# Substitutions in a nanobody against the RimM PRC barrel

The target was the PRC barrel domain of ribosome maturation factor RimM from Ligilactobacillus salivarius: DGNYYHHQIIGLDVFSEDNNYIGVIKEIMSPGANDVWVVKRKGSSDLLLPAIKDVIKKIDLEQNKVIIELLDGL

The starting binder was a nanobody (VHH): EVQLVESGGGLVQPGGSLTLSCAASGFTISDDLMAWYRQAPGKKRELVAAIDIDEDTTYMDSVKGRFTISRDNAKNSVYLQMNSLRAEDTAVYYCARLDLSRGYRWSWGQGTLVTVSS

Predicted starting complex, target first:
């Protein structure tokens, strides 16, 4: 969200709310008011993740992870 | 109503080229993130390339240097130039739109089939 530098976000491990590992943030696209995070996944293609409150549930820099909720069609 | 209509798919030999087109209506493509996805039989849909409002792009690793995403705002159209095609590129290719202003929801086209075969 708006209080984090890109270097703090790139490299975070991405988990679902069920604590299933999804991947790692490899880059950020900054198309306007909200960023879109590019998540590299093992065995799956990159995931484009809008950095909005409905998707990003918790950012935990101490544990190097972010908790997300996948919206339909992601 | 939002519509995305892909065209340009077909049968091509390995090493060949194709240009895919996506004509968009019901929204202005320069306001949103546009992308190409593909799905091969029995596989999950995968992101191929995306282009944002600032024309920054991202590509899946296996297509970098071979595929180019671009857009023509005057025609409200998005393109995927595919060069040096390989059998692994065989898939249905979908144009996709992420609404950056409202709800962050994807809209999808019907897809166009690309077959790379000798």
């Amino acid at each position: 969200d708006g209080n984090y530098y890109h270097h703090q976000i790139i490299g975070l491990d991405v988990f679902s709310e069920d604590n299933n590992y999804i991947g790692v943030i490899k880059e950020i696209m900054s198309p306007g008011a909200n960023d879109v995070w590019v998540v590299k996944r093992k065995g799956s293609s990159d995931l484009l993740l809008p950095a909005i409150k409905d998707v990003i549930k918790k950012i935990d820099l101490e544990q190097n992870k972010v908790i997300i909720e996948l919206l339909d069609g992601l | 109503e939002v519509q995305l209509v892909e065209s340009g798919g077909g049968l091509v030999q390995p090493g060949g080229s194709l240009t895919l087109s996506c004509a968009a209506s019901g929204f202005t493509i320069s306001d949103d993130l546009m992308a190409w996805y593909r799905q091969a039989p029995g596989k999950k849909r995968e992101l191929v390339a995306a282009i944002d409002i600032d024309e920054d792009t991202t590509y899946m690793d296996s297509v970098k240097g071979r595929f180019t995403i671009s857009r023509d705002n005057a025609k409200n159209s998005v393109y995927l130039q595919m060069n040096s095609l390989r059998a692994e590129d065989t898939a249905v290719y979908y144009c996709a739109r992420l609404d950056l202003s409202r709800g962050y929801r994807w809209s999808w086209g019907q897809g166009t089939l690309v077959t790379v075969s000798s």

The site comprised a hydrophobic strand surface (target M29, V36, V38, L48 and P50), bordered by acidic E27 and D46 and by loops carrying S30, P31 and L74. Numbering is sequential along each chain and follows no antibody scheme. Structures and outcomes were computed rather than measured, with each change judged by how a prediction model scored the interface. Each variant was built on the incumbent, the best design so far.

## 1. L33I

Binder L33, in CDR1, rested against target M29 and V36. Isoleucine scored about level with it and was not retained. It kept V36 and exchanged M29 for P31, suggesting that either aliphatic shape suited this patch.

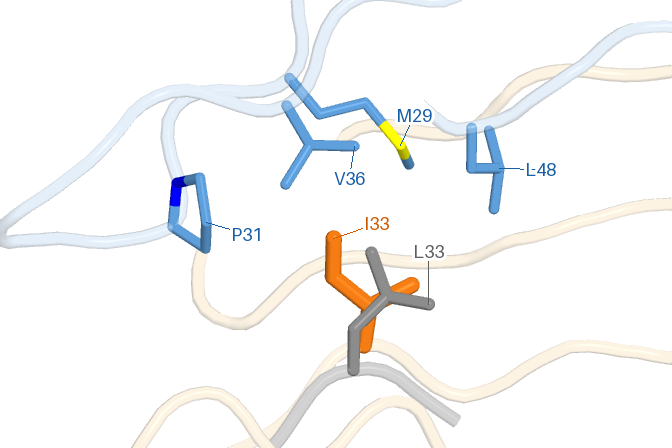
L33I beside target M29, P31, V36 and L48, with the old side chain gray, the new one orange and target residues blue. Only one of the repeated predictions is pictured each time, with dashes for its possible hydrogen bonds; some don't hold up in repeat predictions, and the text doesn't count them.

## 2. A50I

Binder A50, in CDR2, only grazed target M29 and L48. The variant was far inferior by the score. The model could no longer place the binder with confidence, possibly because the gap above alanine was too shallow for a branched side chain.

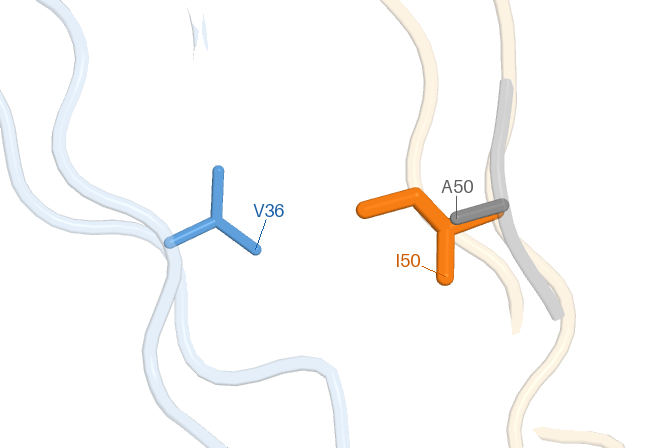
A50I near target V36, with the old binder laid onto the new pose.

## 3. W106M

In CDR3, binder W106 lay against target L48 and L74. The score hardly moved, and tryptophan stayed. Methionine held only L74, while binder L98 picked up target V36, so the indole appeared replaceable by a smaller hydrophobic group.

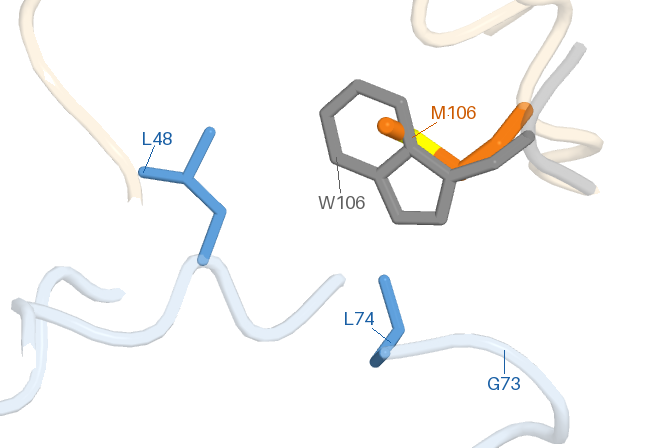
W106M with target L48, G73 and L74.

## 4. A50V

Valine replaced binder A50, the alanine at the edge of target M29 and L48. By the score, this was far inferior to the incumbent, and no reliable pose emerged. As with isoleucine, branching close to the backbone may have crowded the interface.

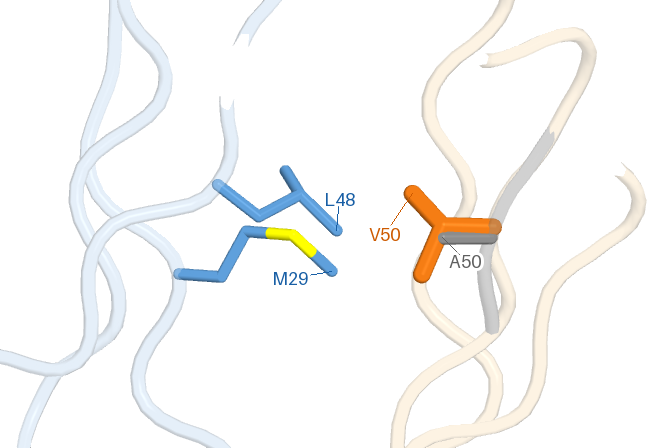
A50V with target M29 and L48.

## 5. I53P

Binder I53, in CDR2, contacted target P31. Proline proved superior by the score, and this variant became the incumbent. P53 still met P31, and binder L98 lost target P50, so the contacts did not explain the gain. Proline may have restrained the loop in a suitable conformation.

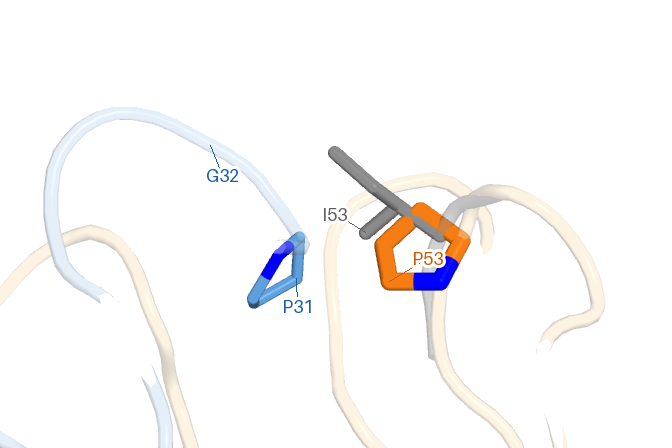
I53P beside target P31 and G32.

## 6. Y104G

Binder Y104, in CDR3, hydrogen-bonded to target N34 and leaned on N34, P50 and I52. Removing its side chain left the score about the same and the incumbent in place. Glycine merely brushed the target, but binder A50, D52 and L98 gained contacts with target M29, S30 and V36, respectively, which may have compensated.

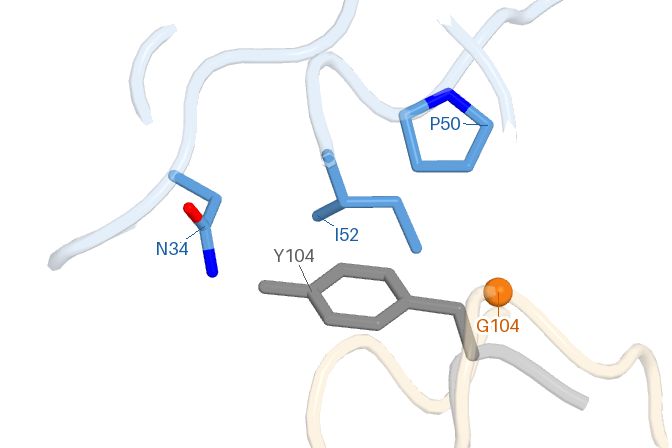
Y104G with target N34, P50 and I52.

## 7. L33R+P53Y+Y104N

These substitutions spanned the three CDRs, where L33 had touched target M29 and V36, P53 target P31, and Y104 target N34, P50 and I52. The combination came out far inferior by the score, with no dependable placement of the binder. Arginine on a hydrophobic patch was a plausible cause, although no substitution was tested separately.

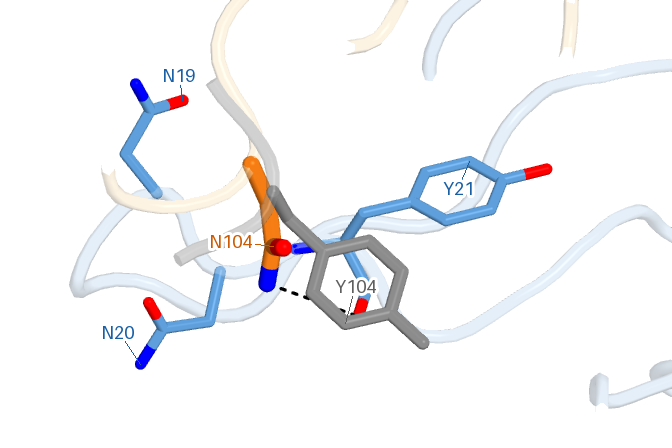
Y104N near target N19, N20 and Y21, with the old binder laid onto the new pose.

## 8. D56S+T58H+S101V

In CDR2, D56 skimmed target M29 and T58 hydrogen-bonded to target E27; S101 in CDR3 had no consistent partner. The variant roughly tied with the incumbent and was set aside. H58 hydrogen-bonded to target E27 and D46 and met M29 and V38, while S56 and V101 remained peripheral. Binder L33 and D52 lost contacts with target V36 and M29, respectively, perhaps offsetting those additions.

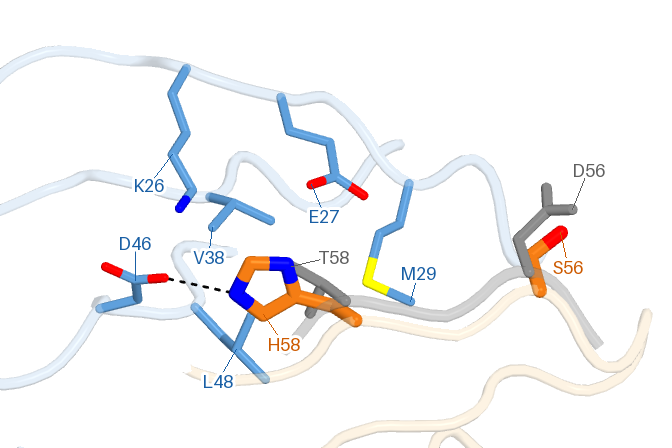
T58H and D56S with target K26, E27, M29, V38, D46 and L48.

## 9. D54N

Binder D54, in CDR2, made only glancing contact with target S30. The amide was superior by the score and was carried forward with P53. N54 formed a hydrogen bond to the S30 backbone. Asparagine can donate to a carbonyl, whereas charged aspartate cannot, which probably accounted for the improvement.

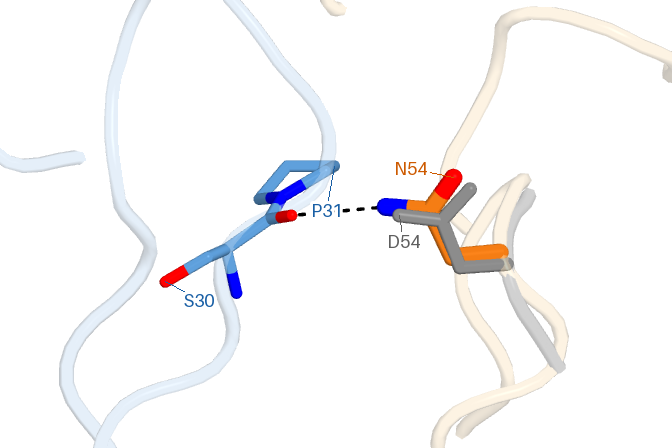
D54N beside target S30 and P31.

## 10. D52L

Binder D52, also in CDR2, sat against target M29 and P31. Leucine was inferior by the score, so the incumbent stood. It reached the same two residues, but binder L33 lost target M29 and framework L47 lost target D46. In this background, the larger side chain may have disturbed neighboring packing.

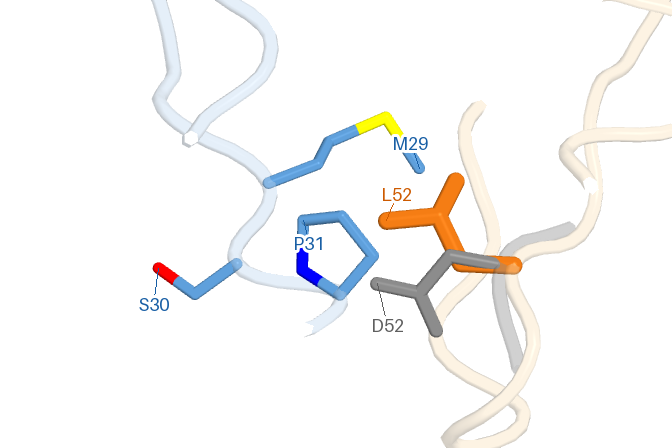
D52L with target M29, S30 and P31.

## 11. A50M+T58R+W106K

Binder A50 lay just within reach of target M29 and L48, T58 engaged target E27 and M29, and W106 covered target L48. The score rated the triple substitution far inferior.

The pose shifted, with M50 against target M29, V38 and L48, R58 in a salt bridge with target E27, and K106 hydrogen-bonded to the target's C-terminal backbone. Binder L33 lost target V36, and Y104 lost target N34. Excess bulk at position 50 would fit the earlier results, but it could not be singled out here.

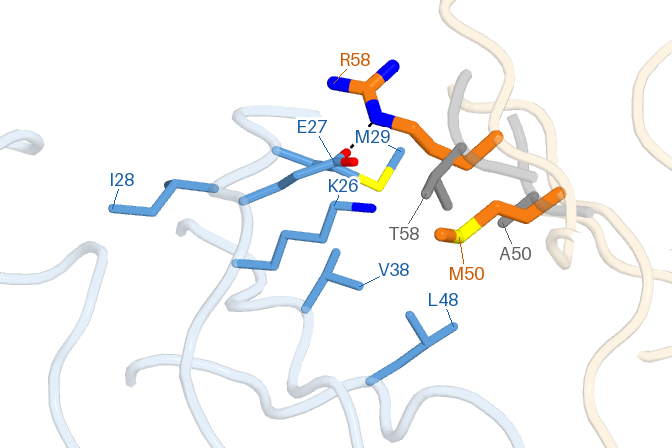
T58R and A50M with target K26, E27, I28, M29, V38 and L48.

## 12. D52L+T58K+Y104G

In the incumbent, D52 touched target M29 and P31, T58 met target E27 and M29, and Y104 contacted target N34, P50 and I52. Together the substitutions were superior by the score, and all three entered the incumbent.

In a shifted pose, K58 formed salt bridges with target E27 and D46 and ran along M29, V38 and L48, though close to the like charge of target K26. L52 kept the aspartate's partners, G104 made little contact, and binder D61 lost its salt bridge to target K40. D52L alone had been inferior and Y104G alone neutral, so the gain presumably involved position 58 or the combination as a whole.

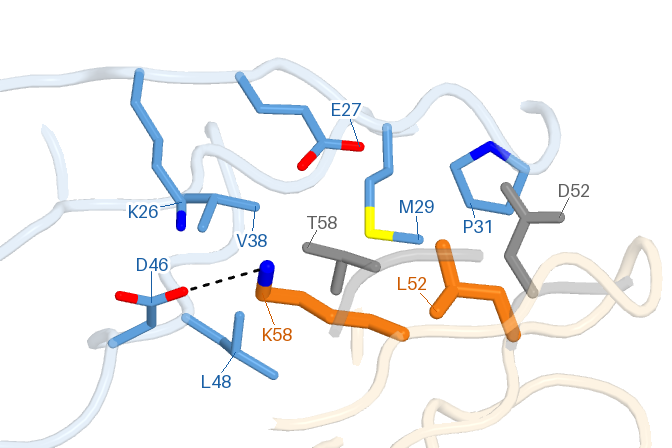
T58K and D52L with target K26, E27, M29, P31, V38, D46 and L48.

## 13. K58I

Binder K58 bridged target E27 and D46 while lying across the hydrophobic strands. Isoleucine was comparable by the score, and lysine remained. I58 kept target M29 and L48 without either salt bridge, and binder N54 lost its hydrogen bond to target S30. Nonpolar packing may have mattered more than charge, or relief of repulsion from target K26 may have balanced the losses.

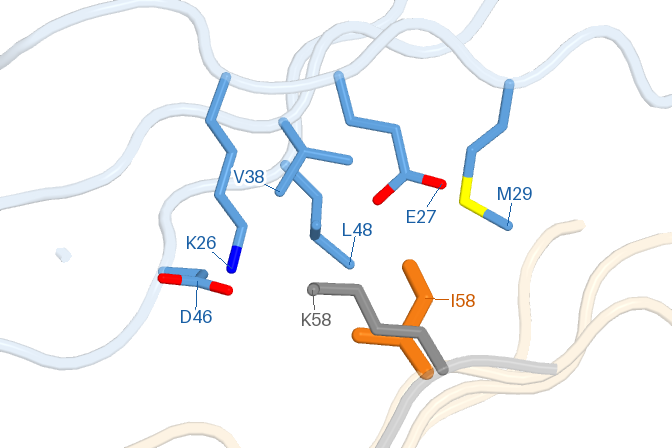
K58I with target K26, E27, M29, V38, D46 and L48.

## 14. G103T

Binder G103, in CDR3, hydrogen-bonded through its backbone to target D54. Threonine made no appreciable difference to the score and was not adopted. It only lightly touched target I52, D54, V55 and L71, suggesting that this position contributed little.

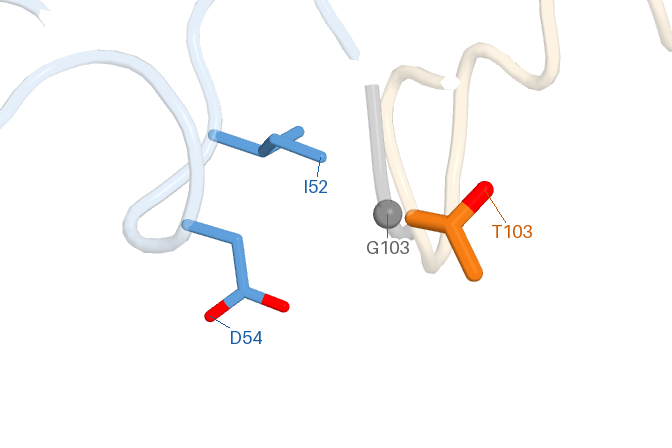
G103T beside target I52 and D54.

## The final design and what the target favors

The best design was variant 12, carrying D52L+I53P+D54N+T58K+Y104G: EVQLVESGGGLVQPGGSLTLSCAASGFTISDDLMAWYRQAPGKKRELVAAILPNEDTKYMDSVKGRFTISRDNAKNSVYLQMNSLRAEDTAVYYCARLDLSRGGRWSWGQGTLVTVSS

It was far superior to the start by the score, and its interface was predicted with confidence.

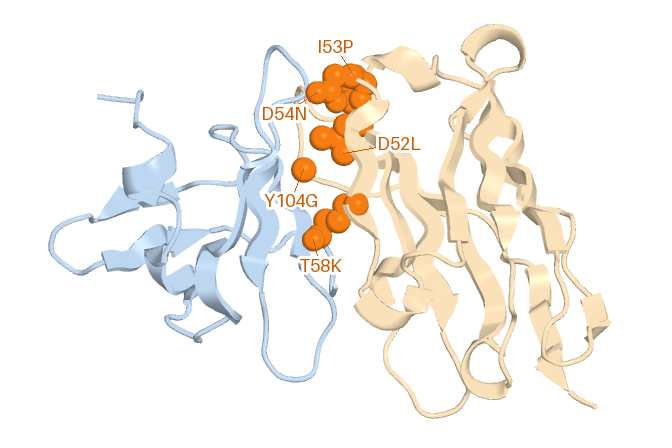
The final complex, with the target pale blue, the binder pale orange and side chains that differ from the start as orange spheres.

The predictions favored a binder that covered the target's hydrophobic strands and P31 loop, using L33, L47, L52, L98 and L100, with W106 and W108 against target L74. The clearest gains lay in CDR2: proline at 53 against target P31, and asparagine at 54 beside the target S30 backbone. Position 58 suited a side chain able to pack against target M29 and L48, with lysine and isoleucine about equal. Leucine at 52 was favored only in combination.

Binder positions 33 and 106 each accepted another hydrophobic residue, and 104 needed no side chain. The predictions argued against enlarging A50, since every variant that did so was far inferior, and more tentatively against placing a charge at 33 or 106.